# Substitutions in a nanobody modelled against a TIGR02301 family protein

The starting design is a 125-residue nanobody set against a largely helical surface of a TIGR02301 family protein from Hyphomicrobiales. All structures are predicted, and every effect comes from comparing computed interfaces, not from measurement.

Target sequence: MLRMAEVLGSLHYLRNLCGETSSEWRDRMDAIIAAENPDETERLRLVSSFNHGYRAFSDNYLRCTPSALAAIDRYMKEGESLSNEIISRYGN

Starting binder: QVQLQESGGGLVQAGGSLRLSCAASGRTIVIYDMGWFRQAPGKEREFVATISSSRGSTYYTDSVKGRFTISRDNAKNTVYLQMNSLKPDDTAVYYCAAILEYPKDYSSPSEYEYWGQGTQVTVSS

Predicted starting complex, target first:
């Protein structure tokens, strides 16, 4: 779950950087927190992972470069893979 | 890299109304959590209201609930604070603030990355 939060944070920054004006990644993060219903310590771990993923790119990526687009593609694929794994482990 | 500029402050009689605007440039506000803070002379900057980038979430400090309304107009890239039933205790410099990261405590000024220069609101008795 922490890696999913981190992926969402990276996508939140990169997708906005590359012209995708959407709250989708923040909405998904809010949905994870609501579903997990964590105590304060666990909530802060999830939020910190999201912000870590965000900061991984915000410190050095100021423009939508080909490298930023490639990172988006990789994180989109990783996010889908993590979602499928979570469903498989906790589905009926 | 968002820049924020407040406007709409001024002198108003108690019981009156003002609408503050926070015009943003450089980036769209759609993905930012946006807030209003205020600072009276000799006091620390205090939380007034916040509006989440996520749909539907607004929060207010207790002393302004029912009197102030935060809103956003994404087409104009602007956040508003509608202030009704103003009291002398509302006298302060009002600041607009924004954060792109997920805030741990939306009511803490230290969470916010970007700030406007402030606009003075003075409420006379």
């Amino acid at each position: 779950m922490l890696r999913m939060a981190e992926v969402l944070g990276s996508l939140h920054y990169l997708r906005n950087l590359c012209g995708e004006t959407s709250s989708e990644w923040r909405d998904r993060m809010d949905a994870i927190i609501a579903a997990e219903n964590p105590d304060e310590t666990e909530r802060l771990r999830l939020v910190s992972s999201f912000n870590h993923g965000y900061r991984a790119f915000s410190d050095n990526y100021l423009r939508c470069t080909p490298s930023a687009l490639a990172a988006i593609d990789r994180y989109m694929k990783e996010g889908e893979s993590l979602s499928n794994e979570i469903i498989s482990r906790y589905g009926n | 890299q968002v820049q924020l500029q407040e406007s709409g402050g001024g002198l108003v009689q108690a019981g009156g109304s003002l609408r503050l605007s926070c015009a943003a440039s450089g980036r769209t506000i759609v993905i930012y959590d946006m807030g209003w803070f205020r600072q009276a002379p000799g006091k620390e900057r205090e939380f007034v209201a916040t509006i989440s980038s996520s749909r539907g979430s607004t929060y207010y400090t207790d002393s302004v609930k029912g009197r102030f309304t935060i809103s956003r107009d994404n087409a104009k890239n602007t956040v508003y604070l509608q202030m009704n039933s103003l009291k002398p205790d509302d006298t302060a410099v009002y600041y607009c603030a924004a954060i792109l990261e997920y805030p741990k405590d939306y009511s803490s000024p230290s969470e916010y990355e970007y700030w406007g220069q402030g606009t003075q609101v003075t409420v006379s008795s």

Numbering is sequential along each chain, without an antibody scheme. The binder's CDR1 rests on the target's Asn16 and the loop at Thr21 and Ser22, with binder Asp33 forming a salt bridge to target Arg26. CDR2 hydrogen-bonds to target Asp27 and Asp30, while CDR3 lies along the helical surface that includes target Ile33, Phe50 and Tyr54.

## S53R and E101A

Together, S53R and E101A help predicted binding. In CDR2, Ser53 only grazes the target, whereas Arg53 forms salt bridges with target Asp27 and Asp30, despite lying near the positive Arg26. In CDR3, Ala101 gives up the glutamate's salt bridge to target Arg55, but its backbone gains a hydrogen bond to Arg26. Both substitutions are carried forward, their separate contributions unresolved.

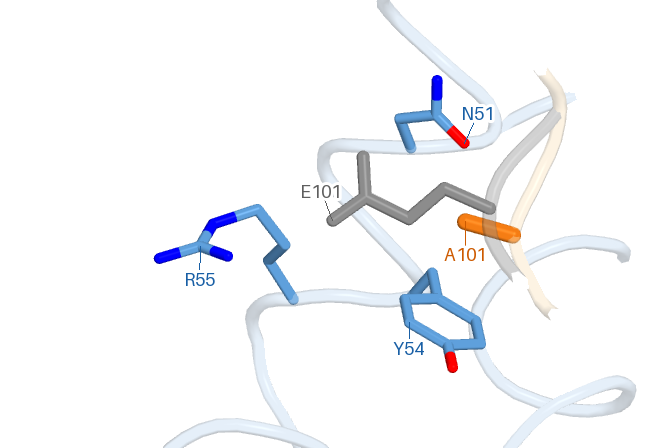
E101A beside target Asn51, Tyr54 and Arg55, with the old side chain gray, the new one orange and target residues blue. In every panel, a dashed line is a polar contact in that particular model; the discussion ignores those that don't recur across predictions.

## R53A and K104W

With R53A and K104W, the complex is expected to be less stable than that of the best design so far. Ala53 cannot reach the target's two aspartates. In CDR3, Trp104 keeps the lysine's contact with target Leu44 and trades Val47 for Glu40 and Arg43. The lost salt bridges are a plausible cause, although the tryptophan may contribute.

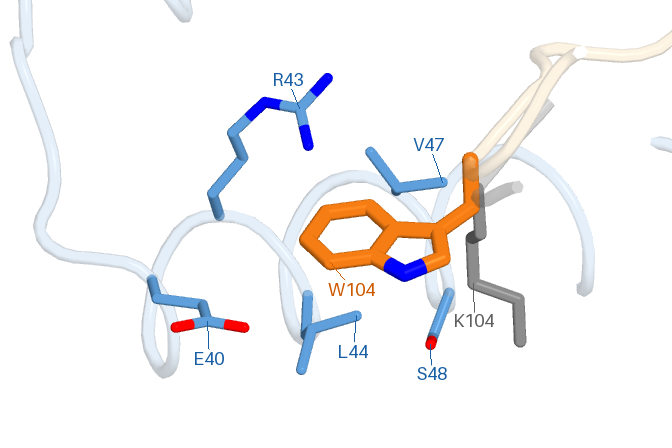
K104W with target Glu40, Arg43, Leu44, Val47 and Ser48.

## R53S and Y102F

After R53S and Y102F, modelled binding deteriorates. Binder Tyr102 packs against target Met29, Ile33, Val47 and Phe50 and hydrogen-bonds to Asp30. Phenylalanine preserves that hydrophobic packing but lacks the hydroxyl for the bond, and Ser53 forms no salt bridges. Target Asp30 thus loses two partners at once.

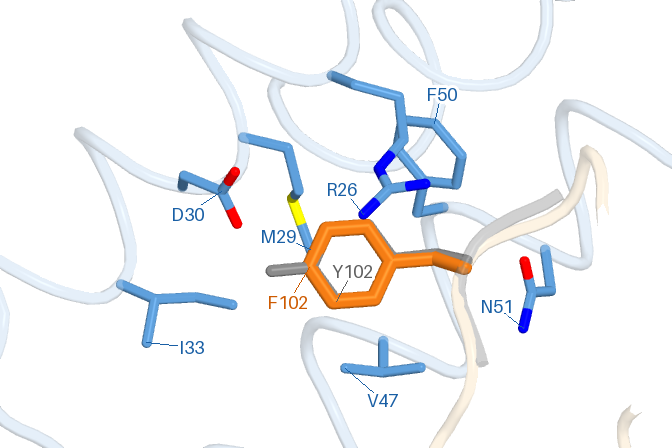
Y102F among target Arg26, Met29, Asp30, Ile33, Val47, Phe50 and Asn51.

## Y102N

Carrying Y102N alone, the binder has a far weaker predicted interaction than the best design so far. No reliable pose emerges. A short, polar asparagine probably cannot cover the hydrophobic patch that the tyrosine ring occupies.

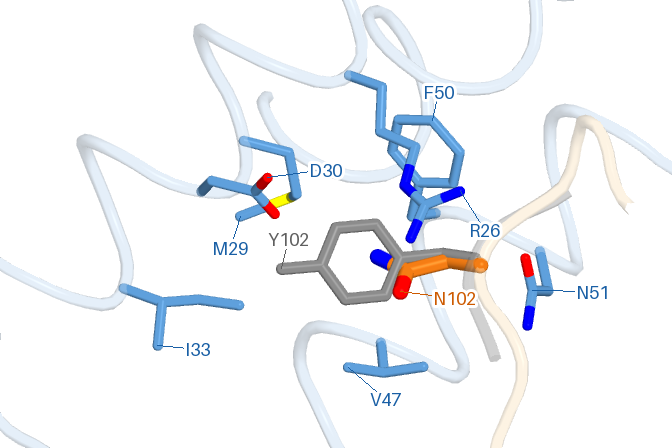
Y102N with target Met29, Asp30, Ile33, Val47, Phe50 and their neighbours.

## I31F and L100Y

The design with I31F and L100Y has a tighter predicted grip. In CDR1, Phe31 touches the same target residues as the isoleucine, Thr21 to Ser23. In CDR3, Tyr100 keeps the leucine's contacts with target His12 and Tyr54, extends to Asn16 and Thr21, and hydrogen-bonds to the backbone of Ser22. A long ring with a polar tip appears to suit this site, though neither substitution is tested alone. Both are retained.

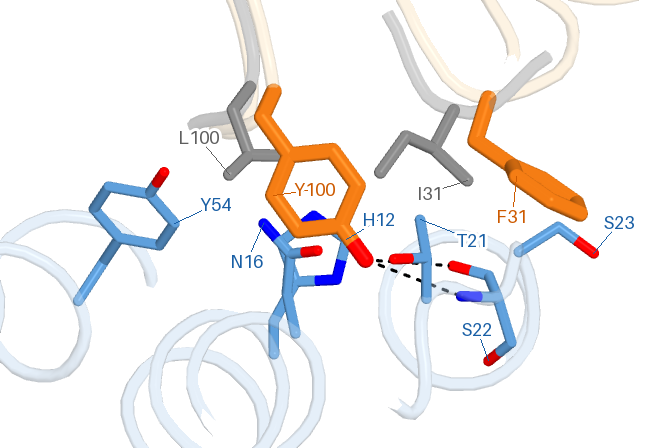
L100Y and I31F with target His12, Asn16, Thr21, Ser22, Ser23 and Tyr54.

## R53L and Y102I

Combining R53L with Y102I greatly hurts predicted binding. The binder's placement becomes uncertain. Neither aliphatic side chain can replace the salt bridges or the hydrogen bond that the old residues make with the target's acidic patch.

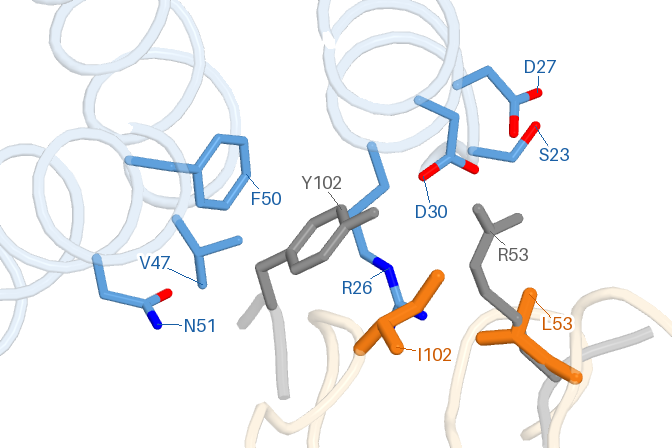
Y102I and R53L, laid onto the earlier design's pose, near target Arg26, Asp27, Asp30 and Phe50.

## Y100M and Y102L

If the binder acquires Y100M and Y102L, the modelled complex is much less stable. Met100 still packs on target His12 and Tyr54 but loses Thr21 and the bond to Ser22. Leu102 keeps target Val47 and Phe50 but loses Met29 and Asp30. Hydrophobicity alone seems a poor replacement for this pair of tyrosines.

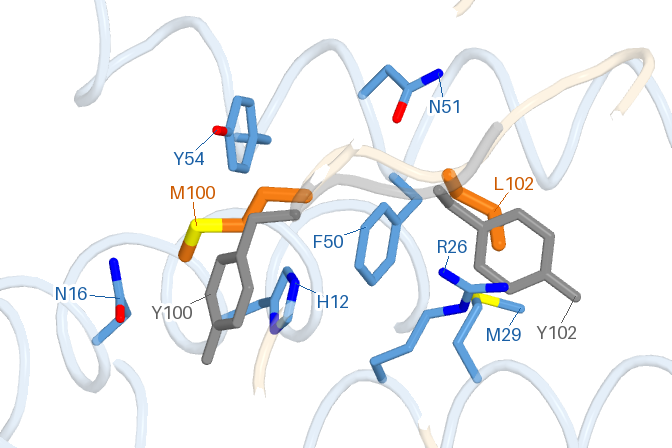
Y102L and Y100M with target His12, Asn16, Arg26, Met29, Phe50, Asn51 and Tyr54.

## Y100M and Y102I

Following Y100M and Y102I, predicted binding declines sharply. This design again removes both rings and their hydroxyls, and it has no dependable pose from which to read new contacts.

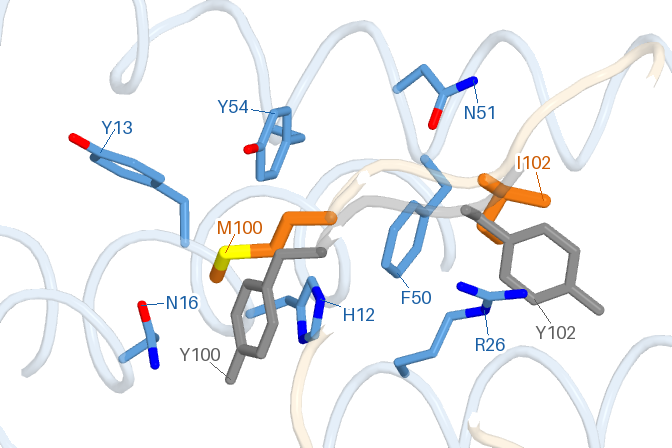
Y102I and Y100M with target His12, Tyr13, Asn16, Arg26, Phe50, Asn51 and Tyr54.

## Y32R

With Y32R, the computed interaction is far weaker than that of the best design so far. In CDR1, Tyr32 only brushes target Asn16 and Thr21, whereas Arg32 sits against target Arg26, and binder Phe31 loses Thr21 and Ser22. Repulsion between the arginines, with no compensating salt bridge, may displace the loop.

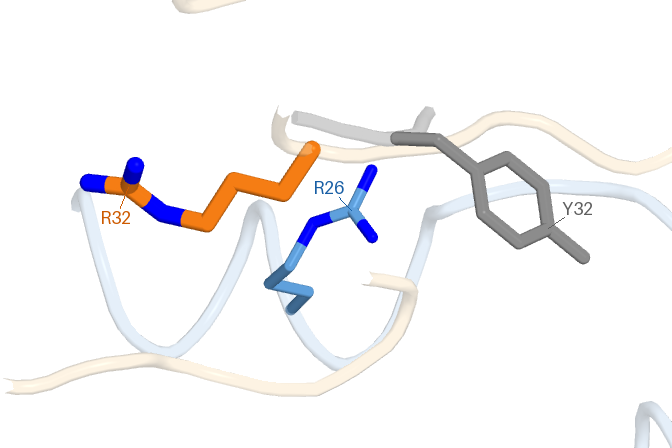
Y32R near target Arg26, with the old binder laid onto the new pose.

## I99V and P103A

The I99V and P103A design has a much looser predicted hold. Both original CDR3 residues lightly touch target Arg26, and neither replacement keeps steady contact. Binder Ala101 also loses its backbone bond to Arg26. These small changes hardly explain so large an effect, and altered loop shape is one possibility.

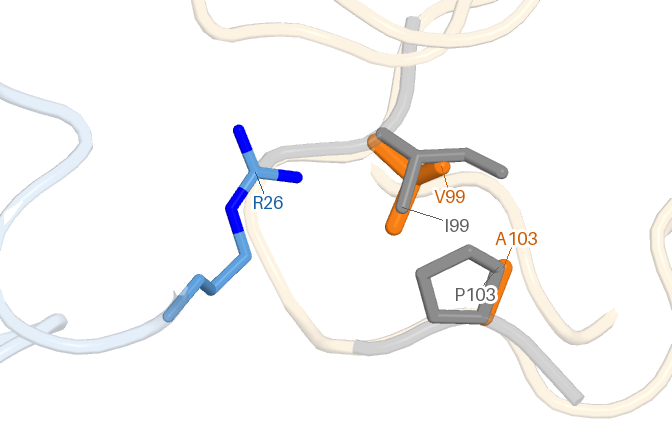
I99V and P103A near target Arg26.

## Y32Q and D33S

The pairing of Y32Q and D33S severely impairs modelled binding. No trustworthy pose is found. Gln32 removes a ring at the edge of the interface, and Ser33 removes the charge that pairs with target Arg26. Either could be responsible.

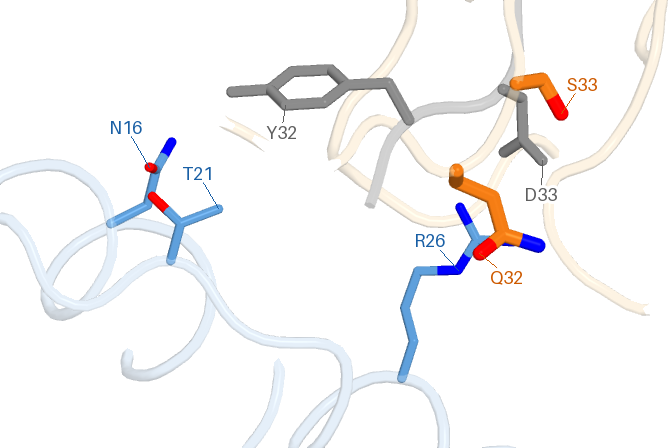
Y32Q and D33S, laid onto the earlier design's pose, with target Asn16, Thr21 and Arg26.

## I99R

With I99R, the complex is predicted to be more stable. Like the isoleucine, Arg99 scarcely meets target Arg26, so its own contacts do not explain the gain. Elsewhere, binder Tyr32 gains a hydrogen bond to target Asn16, and binder Tyr102 and Pro103 pack on Ile33 and Arg26 respectively, suggesting an indirect effect on the loops. I99R is carried forward.

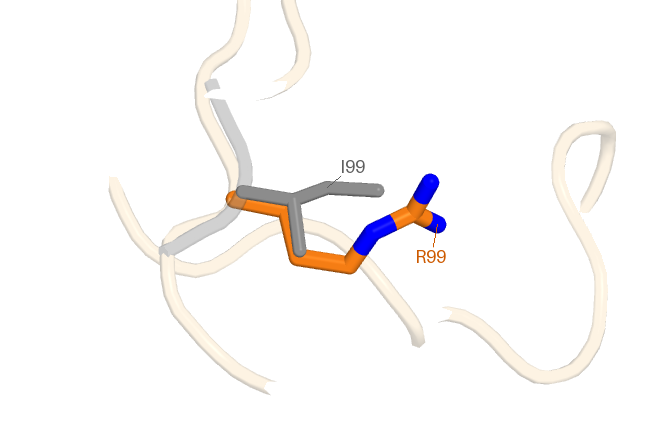
I99R, with no target residue close enough to be drawn.

## R99Q

After R99Q, predicted binding worsens. Gln99 has no steady target contact, but the arginine has almost none either, so the contacts leave the preference unexplained.

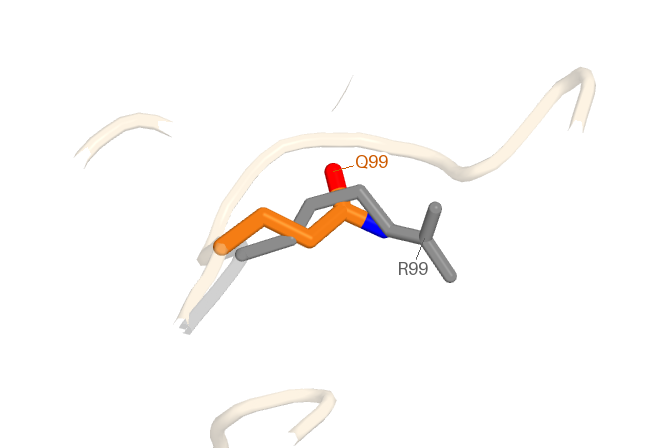
R99Q, with no target residue near enough to be drawn.

## A101N

Bearing A101N, the binder interacts far more weakly in the model than the best design so far. Asn101 keeps the alanine's contacts with target Arg26 and Tyr54 and adds packing on Asn51. Nothing visibly lost accounts for the result, though partly burying a polar amide may be costly.

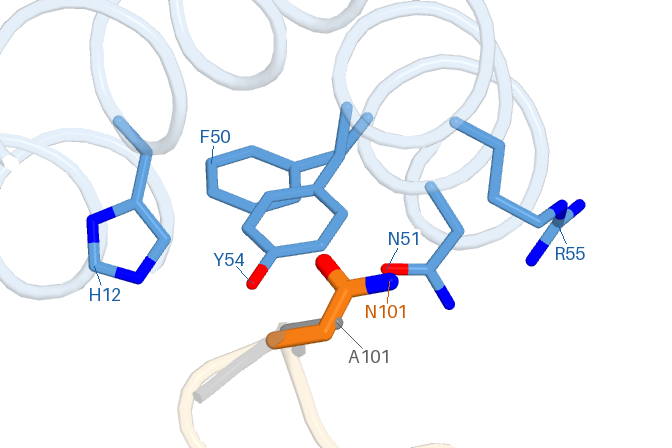
A101N with target His12, Phe50, Asn51, Tyr54 and Arg55.

## R53A and P103V

The predicted grip of the R53A and P103V design is far looser. Its position on the target is unresolved. Ala53 forfeits the salt bridges to target Asp27 and Asp30, while Val103 replaces a proline that packs on target Arg26 and may stiffen CDR3.

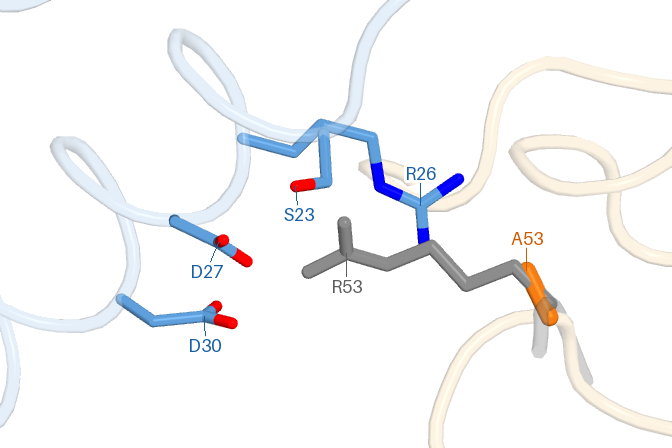
R53A, laid onto the earlier design's pose, with target Ser23, Arg26, Asp27 and Asp30.

## Y100R

Y100R on its own strongly reduces predicted binding. The model cannot place the binder with confidence. A flexible, charged arginine is probably ill suited to the space that the tyrosine ring fills between target His12, Asn16, Thr21 and Tyr54.

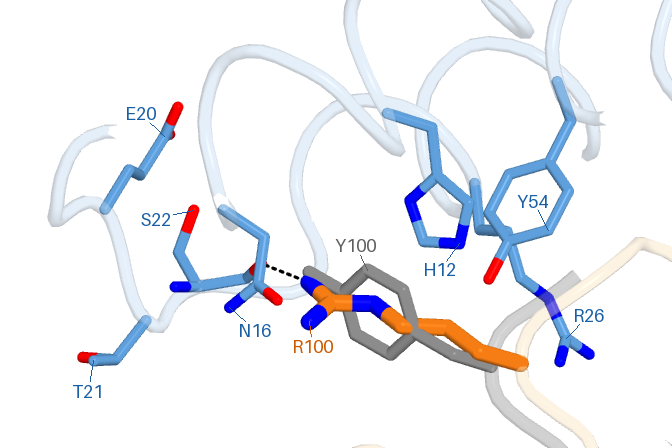
Y100R with target His12, Asn16, Glu20, Thr21, Ser22, Arg26 and Tyr54.

## R53S and E113Y

Given R53S and E113Y, the complex is expected to be far less stable. No convincing pose results. Besides losing the Arg53 salt bridges, the binder loses Glu113, a CDR3 residue that hydrogen-bonds to target Tyr54. The two effects cannot be separated.

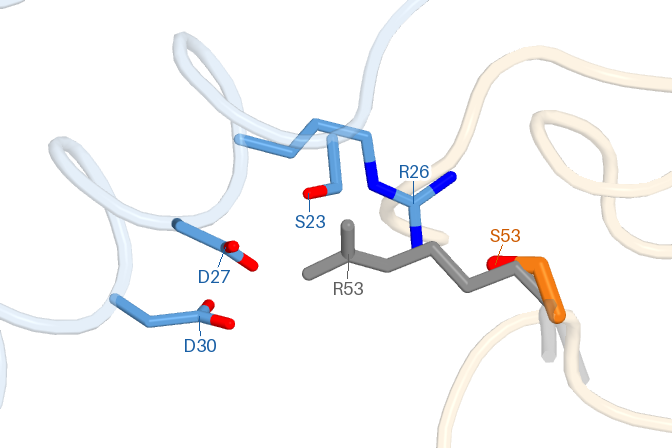
R53S, laid onto the earlier design's pose, with target Ser23, Arg26, Asp27 and Asp30.

## R53D

After R53D, computed binding falls off. Asp53 forms a salt bridge with target Arg26 but gives up those with Asp27 and Asp30. This isolated substitution suggests that pairing with the two aspartates is worth more than relieving the like charge near Arg26.

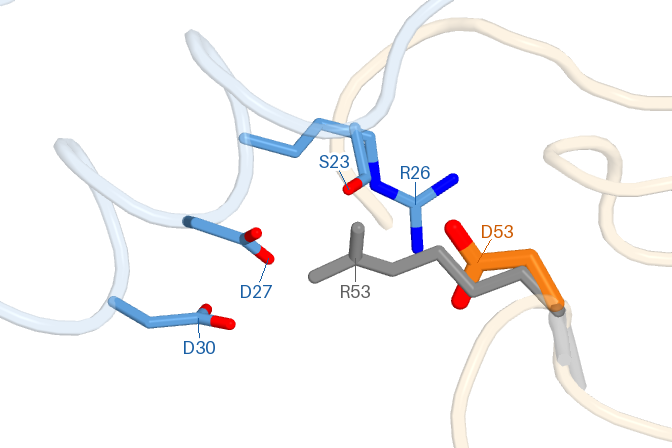
R53D with target Ser23, Arg26, Asp27 and Asp30.

## The final design

The best design overall carries I31F, S53R, I99R, L100Y and E101A. Its interface is confidently modelled, and its predicted binding is far better than that of the starting design.

Final binder: QVQLQESGGGLVQAGGSLRLSCAASGRTIVFYDMGWFRQAPGKEREFVATISRSRGSTYYTDSVKGRFTISRDNAKNTVYLQMNSLKPDDTAVYYCAARYAYPKDYSSPSEYEYWGQGTQVTVSS

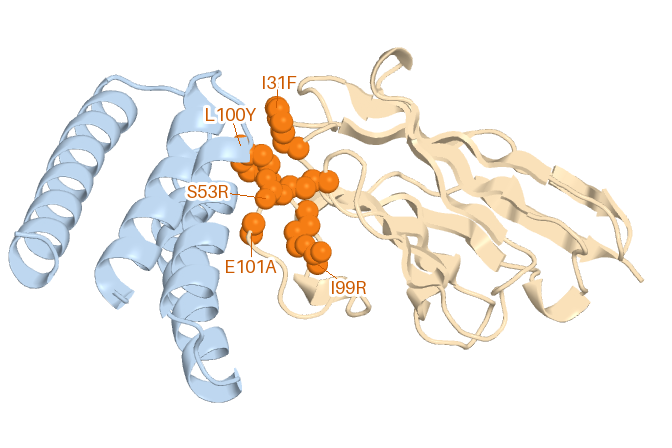
The final complex, with the target pale blue, the binder pale orange and side chains that differ from the start as orange spheres.

## What the predictions favor against this target

The predictions favor two tyrosines in the binder's CDR3. Tyr102 covers target Met29, Ile33, Val47 and Phe50 while bonding to Asp30, and Tyr100 spans target His12, Asn16, Thr21 and Tyr54 while bonding to the Ser22 backbone. Between them, alanine at position 101 is preferred to asparagine.

The target's charged patch is best matched by binder Arg53 facing Asp27 and Asp30, with binder Asp33 paired to Arg26. Arginine is also favored at position 99, for reasons that appear indirect. Binder Phe31, Asp33, Pro103 and Glu113 belong to the best design, but their individual value is not isolated.

The predictions argue against replacing either CDR3 tyrosine with non-aromatic side chains, removing or reversing the charge at position 53, and placing arginine at position 32 beside target Arg26.